The target was a bacterial DUF6883 domain-containing protein.

Target sequence: MRLPHGDQAIVEMVKLQEYCLSPTHPRGRHKARVFAAVLGITADNAEILRDALLRAALAGDAILTSQDAFGQRYVIDFQMQGPRGTAIVRSAWIVRTGEHIPRLTSCYVR

Starting antibody Fv, numbered sequentially along each chain: VH: QITLKESGPTLVKPTQTLTLTCTVSGFSLTKDNVHWIRQPPGKALEWLGVIGVDGKAFYNAAFMSRLTITKDNSKNQVVLTMNNMDPVDTATYYCARTEDDDLIFDYWGQGTLVTVSS VL: DIQMTQSPSSLSASVGDRVTITCKASQDLFEKVAWYQQKPGKAPKLLIYDAKYLETGVPDRFSGSGYGTDFTFTISSLQPEDIATYFCQQAFSGDATFGQGTKLEIK

Modelled complex:
């Protein structure tokens, strides 16, 4: 299915730079190491990942994975190319309870 | 340094209302969520509910008719109110944190045992 | 609700043994499982998140694996201080559900 309102999707640079691509975040550092090693993506060139995530939110195949206290959760797997290579990225999204715009919660190289 | 601490009565009579306070330090209630989780003696953990960064609360359906969770961001306090207590509600009550939109409980309070008996 | 079926319910092992505990989920969780240690009279402590990553300060004798519905927690060489109850938790949907726990004892 398509991500609901995927053309309005939000990818916060702080989520990328301070979590998914952060070498120092307690739980994000494992994602960041793989992004750097496989795709050549770090906090310094996070815009490459942000743009790919926004394209995936618009046109990717979304799977509704759960509905919970925080909202409706979706996963989109997509292929992307970075400076060092190509990989499949898994992105997780939420439409928060009482809202209609999807927001990125995490992403990592599969 | 992130801490959570539960406080309130340790003995409650059947039919009374339980009120517990979770006092937090080292993080902001405007950035992270606080949950209430209980554990009856010798039994599994039971999730009771959560209050989100926006002040909205969500409850386990099994308890939602009896539960209220509120918070005061400026006092760093989250309050659980549970009506019509019964001896089966005897448990250790914990508050615990998740980061916003996350479901992993990385910090827990020490817990407080609440006994419900005549 | 997502059900987490944990096994065994109790386990006795000797110091140095390899210990394995399993959780089976009622639906696909991808990697969204956490494992906790709870010593008597204490709050649970997070050991493993996203099925396989150790929380900071957790010894490397602890490990996890799994994807989808079947998840495994392993202690590679049991130590005396590992006496505790261990729980899995689905970290997938907001109505958090826990396995019933595995009480680990040293024989």
């Amino acid at each position: 299915m398509r991500l609901p309102h995927g053309d309005q999707a939000i990818v916060e640079m702080v989520k990328l730079q301070e979590y998914c691509l952060s070498p120092t975040h307690p739980r994000g550092r494992h994602k960041a190491r793989v992004f750097a090693a496989v795709l050549g993506i770090t906090a310094d060139n996070a815009e490459i990942l942000r743009d790919a995530l926004l394209r995936a939110a618009l046109a990717g195949d979304a799977i509704l994975t759960s509905q919970d206290a925080f909202g409706q959760r979706y996963v989109i797997d997509f292929q992307m190319q970075g400076p060092r290579g190509t990989a499949i990225v898994r992105s997780a999204w939420i439409v928060r309870t009482g809202e209609h715009i999807p927001r990125l919660t995490s992403c990592y190289v599969r | 340094q992130i801490t959570l601490k539960e406080s309130g009565p340790t003995l409650v009579k059947p039919t009374q209302t339980l009120t517990l306070t979770c006092t937090v330090s080292g993080f902001s209630l405007t950035k992270d969520n606080v949950h209430w989780i209980r554990q009856p003696p010798g039994k599994a953990l039971e999730w009771l509910g959560v209050i989100g960064v926006d002040g909205k609360a969500f409850y386990n359906a099994a308890f939602m008719s009896r539960l209220t969770i509120t918070k005061d961001n400026s006092k760093n306090q989250v309050v659980l109110t549970m009506n019509n207590m019964d001896p089966v509600d005897t448990a250790t009550y914990y508050c615990a944190r998740t980061e916003d939109d996350d479901l992993i409980f990385d910090y827990w309070g020490q817990g407080t045992l609440v006994t419900v008996s005549s | 609700d997502i059900q987490m079926t944990q096994s065994p319910s109790s386990l006795s092992a000797s110091v140095g043994d390899r210990v394995t505990i399993t959780c089976k989920a009622s639906q696909d969780l991808f990697e969204k499982v956490a494992w906790y240690q709870q010593k008597p009279g204490k709050a649970p402590k997070l050991l493993i998140y996203d099925a396989k990553y150790l929380e900071t300060g957790v010894p490397d004798r602890f490990s996890g694996s799994g994807y989808g519905t079947d998840f495994t927690f392993t202690i590679s060489s049991l130590q005396p201080e590992d006496i505790a109850t261990y729980f899995c938790q689905q970290a997938f949907s907001g109505d958090a559900t826990f396995g019933q726990g595995t009480k680990l004892e040293i024989k």

Every structure and outcome described here was predicted by computer, and no binding was measured.

The first round combined heavy-chain D102L and L103N with light-chain G94Y, and the modelled interface deteriorated. In the parent sequence, heavy-chain Leu103 had rested against target Phe70, and the backbone of light-chain Gly94 had hydrogen-bonded to target Asp68. The variant could not be placed reliably, so its contacts offered no explanation. A polar asparagine beside an aromatic ring, or a bulky tyrosine in place of glycine, might have been responsible. The parent sequence was kept.

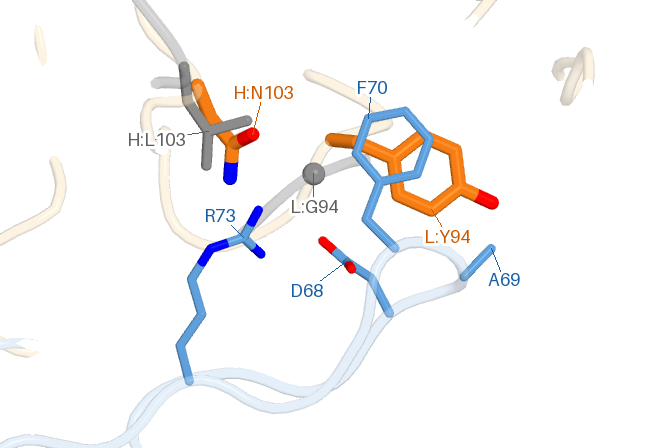
Light-chain G94Y and heavy-chain L103N near target Asp68, Phe70 and Arg73, with old side chains gray, new ones orange and target residues blue. Here and below, any dashes link polar atoms that lie close in one sampled model; the text counts only contacts that most of the models share.

Round two tested light-chain G94A alone and left the modelled interface essentially unchanged. Alanine preserved the backbone hydrogen bond and added packing against target Asp68 and Phe70, while light-chain Glu31 gained a salt bridge to target Arg90. There was apparently room for a methyl group, but the extra contacts brought no clear advantage, and glycine stayed.

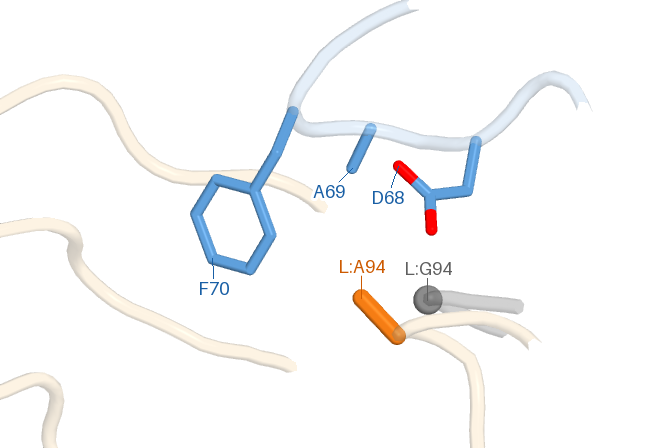
Light-chain G94A beside target Asp68, Ala69 and Phe70.

With heavy-chain L103F and light-chain Q27V and G94S in round three, the modelled interface again held level. Heavy-chain Phe103 reached target Arg73 as well as Phe70. Light-chain Ser94 kept the backbone bond and also met target Phe70, whereas light-chain Val27 made no lasting contact. None was carried forward.

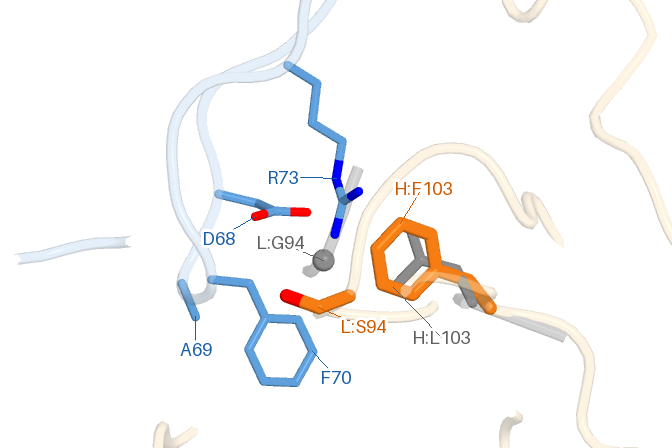
Light-chain G94S and heavy-chain L103F with target Asp68, Phe70 and Arg73.

Round four, heavy-chain F58M with light-chain F30L and S93T, made no appreciable difference to the modelled interface. The flexible methionine stayed against target Ala69 and exchanged target Thr97 for Phe70. The smaller light-chain Leu30 loosened the contact with target Thr65, and light-chain Thr93, like the serine before it, only grazed the target. The parent sequence stood.

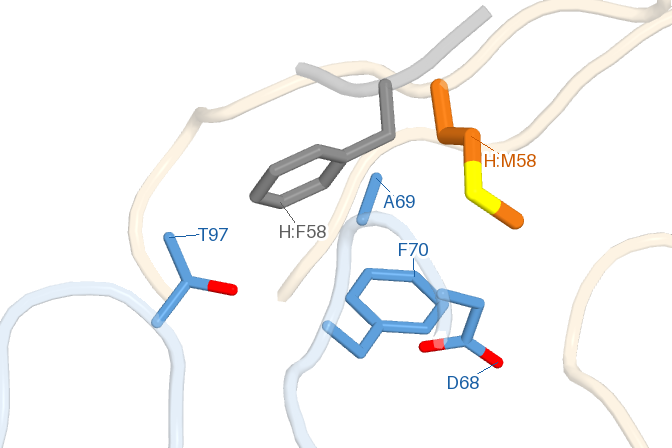
Heavy-chain F58M near target Ala69, Phe70 and Thr97.

Heavy-chain D101K and D102P joined light-chain D50S in round five, and the modelled interface deteriorated sharply. Heavy-chain Asp101 had formed a salt bridge with target Arg96, and light-chain Asp50 another with target Lys31. No dependable pose emerged for the variant, which was discarded. Removing acids and adding a lysine opposite a basic surface probably spoiled the charge match, although proline might also have distorted the loop.

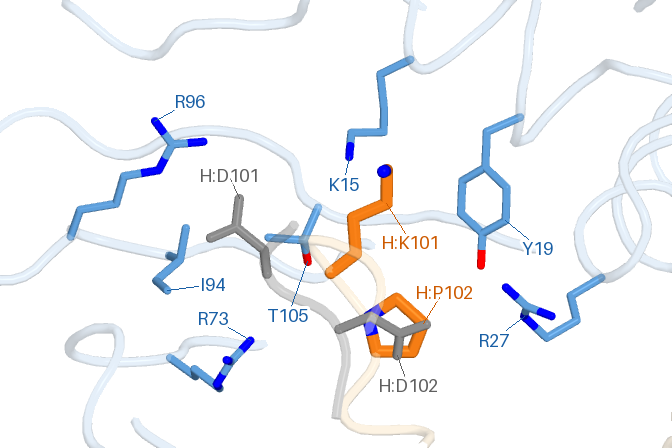
Heavy-chain D101K and D102P, laid onto the parent pose, near target Lys15, Arg27, Arg73 and Arg96.

In round six, heavy-chain D100L and light-chain Y49L and S93A left the modelled interface about where it had been. Heavy-chain Leu100 gave up a salt bridge to target Arg96, and light-chain Leu49 lost a hydrogen bond to target His30. Meanwhile, the backbone of light-chain Leu54 gained hydrogen bonds to target Arg29 and His30, and light-chain Glu31 paired with target Arg90. Gains and losses may have cancelled, and the substitutions were not adopted.

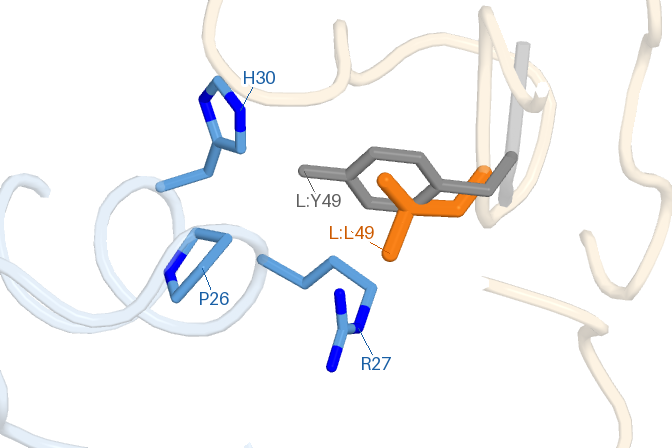
Light-chain Y49L beside target Pro26, Arg27 and His30.

Round seven introduced light-chain E31F, Y49N and D50F; the modelled interface deteriorated. Light-chain Phe31 and Asn49 still lay against target Tyr108 and Arg27, respectively, but the hydrogen bonds to target Tyr108 and His30 were gone. Light-chain Phe50 lost the salt bridge to target Lys31 and made little contact in return. Aromatic bulk seemed a poor replacement for these polar interactions, and the set was dropped.

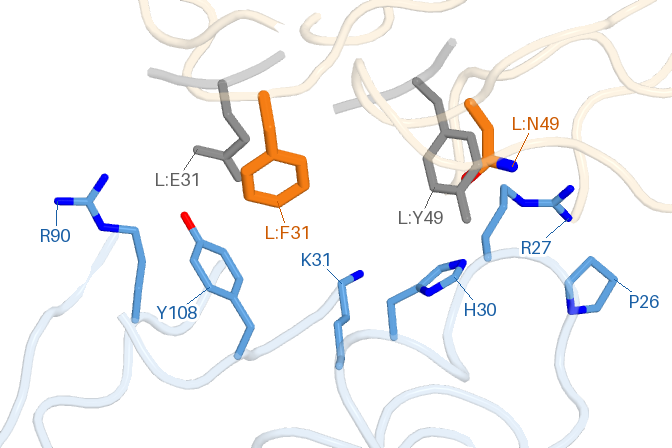
Light-chain Y49N and E31F with target Arg27, His30, Arg90 and Tyr108.

Round eight introduced heavy-chain D54K and D100E with light-chain F92L, and the modelled interface improved. Heavy-chain Asp54 had lacked a stable partner, whereas lysine reached target Glu99, despite lying near the positive target Arg96. Heavy-chain Glu100 preserved the salt bridge to that arginine. Light-chain Leu92 packed less broadly than phenylalanine but retained the backbone bond to target Ser66, and light-chain Glu31 paired with target Arg90. The added salt bridges may have helped, though no single substitution could be credited. All three entered the parent sequence.

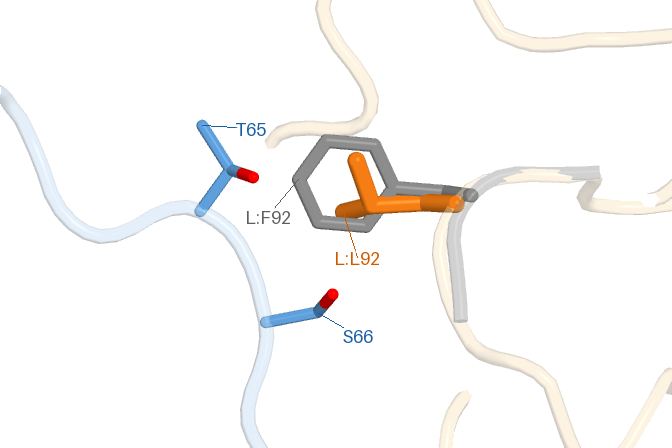
Light-chain F92L next to target Thr65 and Ser66.

After light-chain Y53K, S93T and D95N in round nine, the modelled interface was much the same. Light-chain Asn95 removed a negative charge near target Asp68, and light-chain Thr93 packed against that aspartate where serine had hydrogen-bonded. However, light-chain Lys53 abandoned the tyrosine's contact with target His30 and brought a positive charge near target Lys31. One repulsion had seemingly been traded for another, and the parent sequence was retained.

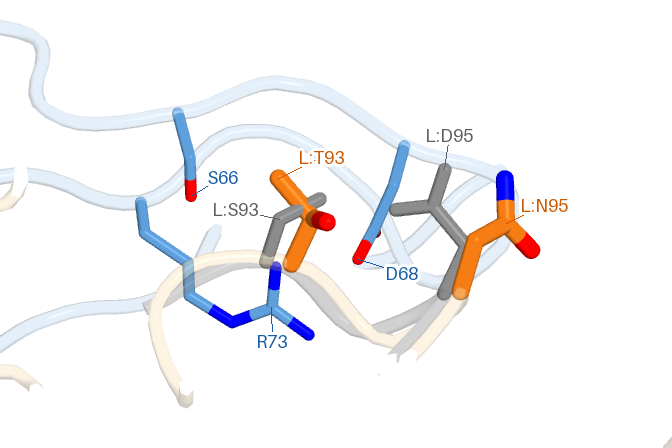
Light-chain S93T and D95N near target Ser66, Asp68 and Arg73.

Round ten tried heavy-chain V50M and D106Q with light-chain E31W, under which the modelled interface deteriorated. Methionine maintained the contact with target Phe70, but glutamine lost the salt bridge to target Arg27, and light-chain Glu55 let go of the same arginine. Tryptophan spread across target Val75, Arg90 and Tyr108 at the cost of a salt bridge and a hydrogen bond. Broader packing apparently did not repay the lost charge pairing, and the variant was set aside.

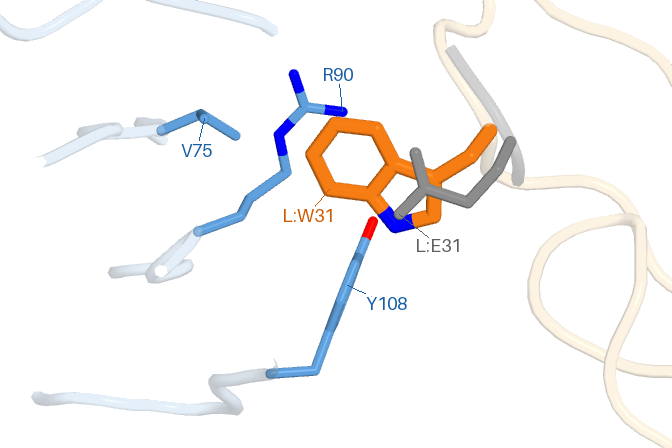
Light-chain E31W with target Val75, Arg90 and Tyr108.

Heavy-chain K54R with light-chain F30L and S93T improved the modelled interface in round eleven. Heavy-chain Arg54 lost the bridge to target Glu99 but lay against target Arg96, as flat guanidinium groups can despite their like charge. Light-chain Leu30 still touched target Thr65, and light-chain Thr93 exchanged a hydrogen bond to target Asp68 for packing. Other contacts disappeared, including the bridge from heavy-chain Asp101 to target Arg96, so the gain was not readily explained. Both light-chain substitutions had appeared in the neutral fourth round, but in a different background, which did not isolate the arginine's effect. This variant became the parent sequence.

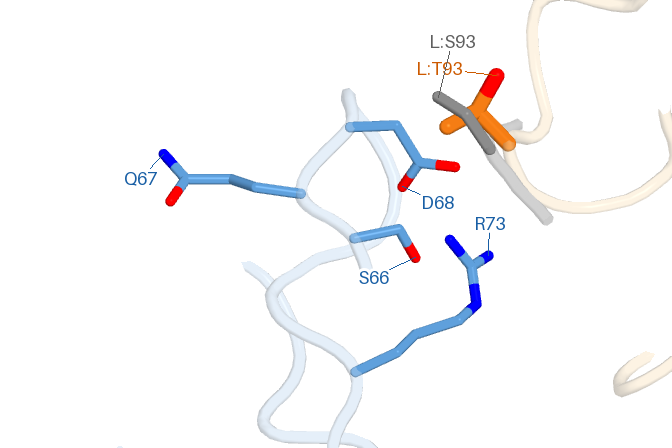
Light-chain S93T beside target Ser66, Gln67, Asp68 and Arg73.

When round twelve made the single substitution light-chain E55F, the modelled interface deteriorated. Phenylalanine settled against target Pro26 and Arg27 but could not replace the glutamate's salt bridge to that arginine, from which heavy-chain Ile104 and Asp106 also lost their packing. Although some contacts formed elsewhere, the result suggested that target Arg27 needed a countercharge here. Glutamate was kept.

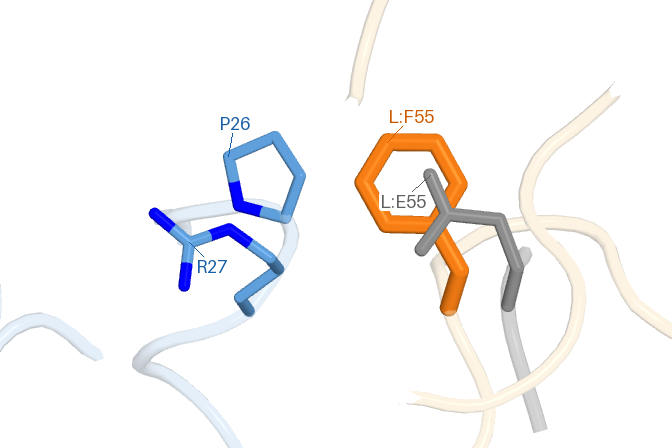
Light-chain E55F next to target Pro26 and Arg27.

Round thirteen combined heavy-chain R54H and L103F with light-chain L30D, and the modelled interface deteriorated. Histidine hydrogen-bonded to target Arg96 instead of lying against it, and phenylalanine leaned on target Arg73. Light-chain Asp30 lost the contact with target Thr65, while light-chain Leu92 came away from target Ser66. Since L103F had been tolerated in round three, the other two substitutions were likelier causes, though unproven ones. The parent sequence remained.

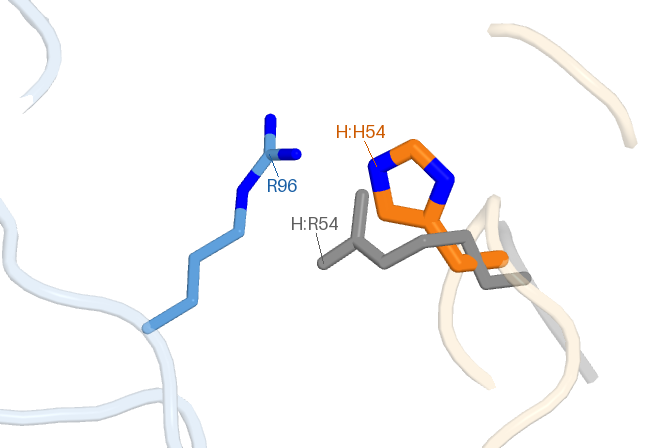
Heavy-chain R54H beside target Arg96.

In round fourteen, the framework substitution light-chain Y49G improved the modelled interface. Glycine surrendered the tyrosine's hydrogen bond to target His30 and most of its contact with target Arg27. In exchange, light-chain Leu46 met target Arg27, light-chain Tyr53 reached target Lys31, and heavy-chain Asp101 regained its bridge to target Arg96. Removing the ring plausibly let its neighbors sit closer. Leucine and asparagine had brought no gain here, but both were larger than glycine and had come with other substitutions. Glycine joined the parent sequence.

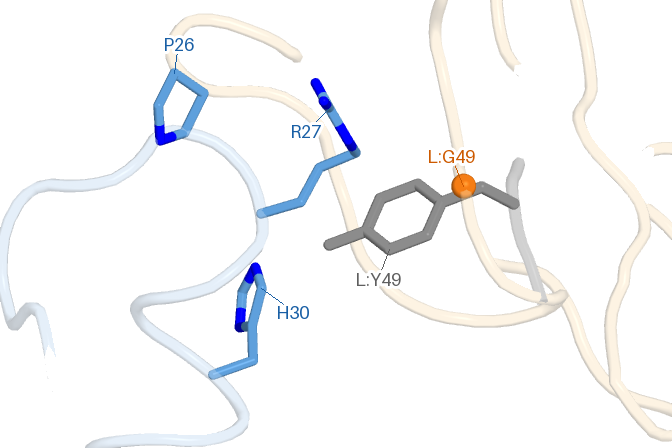
Light-chain Y49G near target Pro26, Arg27 and His30.

Light-chain L54A, T56V and G94K followed in round fifteen, where the modelled interface deteriorated. Alanine preserved the backbone bonds to target Arg29 and His30. Valine, shaped like threonine but lacking its hydroxyl, lost the hydrogen bonds to target Arg29 and the backbone of target Pro26. Lysine kept its backbone bond and added packing along target Asp68, Ala69 and Phe70. Either the missing hydroxyl or the lysine's bulk could have been costly, and none of the three was kept.

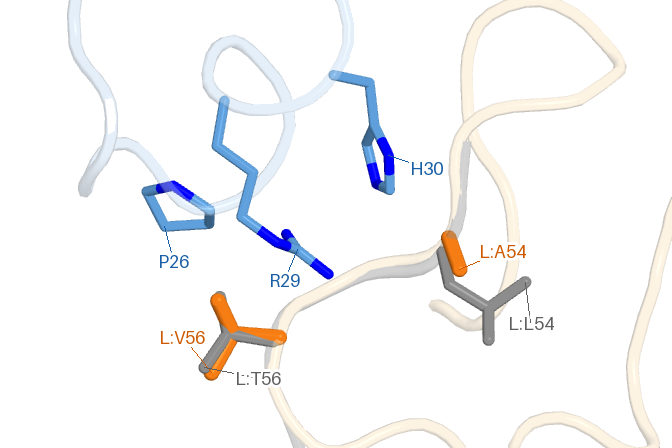
Light-chain L54A and T56V with target Pro26, Arg29 and His30.

Round sixteen tested heavy-chain D101S alone, and the modelled interface deteriorated. Aspartate had bridged both target Lys15 and Arg96. Serine hydrogen-bonded to target Lys15 and the backbone of target Thr105 and touched target Tyr19, but these neutral contacts apparently could not stand in for the charge, in keeping with round five. Aspartate stayed.

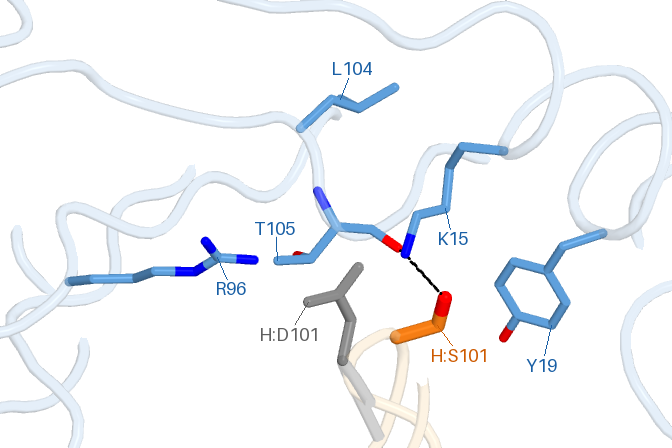
Heavy-chain D101S among target Lys15, Tyr19, Arg96 and Thr105.

The best design was therefore the parent sequence from round fourteen, carrying heavy-chain D54R and D100E and light-chain F30L, Y49G, F92L and S93T. Its modelled interface was confidently predicted and had improved greatly over the start.

Final design: VH: QITLKESGPTLVKPTQTLTLTCTVSGFSLTKDNVHWIRQPPGKALEWLGVIGVRGKAFYNAAFMSRLTITKDNSKNQVVLTMNNMDPVDTATYYCARTEEDDLIFDYWGQGTLVTVSS VL: DIQMTQSPSSLSASVGDRVTITCKASQDLLEKVAWYQQKPGKAPKLLIGDAKYLETGVPDRFSGSGYGTDFTFTISSLQPEDIATYFCQQALTGDATFGQGTKLEIK

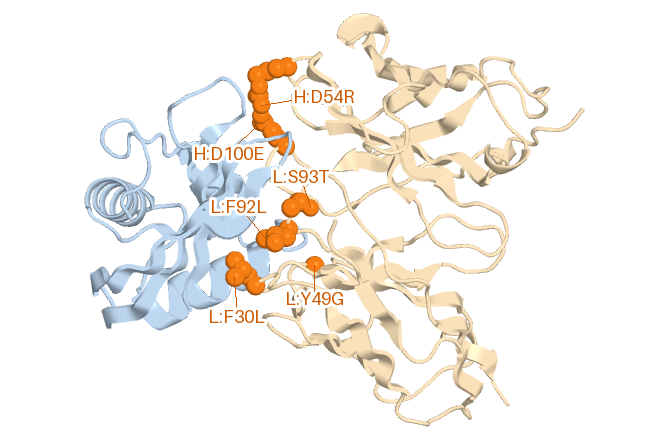
The whole final complex, with the target pale blue, the binder pale orange and side chains that differ from the start as orange spheres.

Above all, the predictions favored acids facing this target's basic residues. The clearest cases were heavy-chain Asp101, opposite target Lys15 and Arg96, and light-chain Glu55, opposite target Arg27. Heavy-chain Glu99 and Asp102 also paired with target Arg27, heavy-chain Glu100 with target Arg96, and light-chain Asp50 with target Lys31.

Around these charges, the favored design placed hydrophobic heavy-chain Val50 and Phe58 against target Phe70, heavy-chain Arg54 against target Arg96, light-chain Leu30 and Leu92 against target Thr65 and Ser66, and aromatic light-chain Tyr53 against target His30. Elsewhere on the light chain, the predictions favored glycine at position 49 and, less certainly, a hydroxyl at 56 and a small residue at 94. They generally disfavored exchanging paired acids for aromatic, neutral or positive side chains, even when the replacement packed more broadly.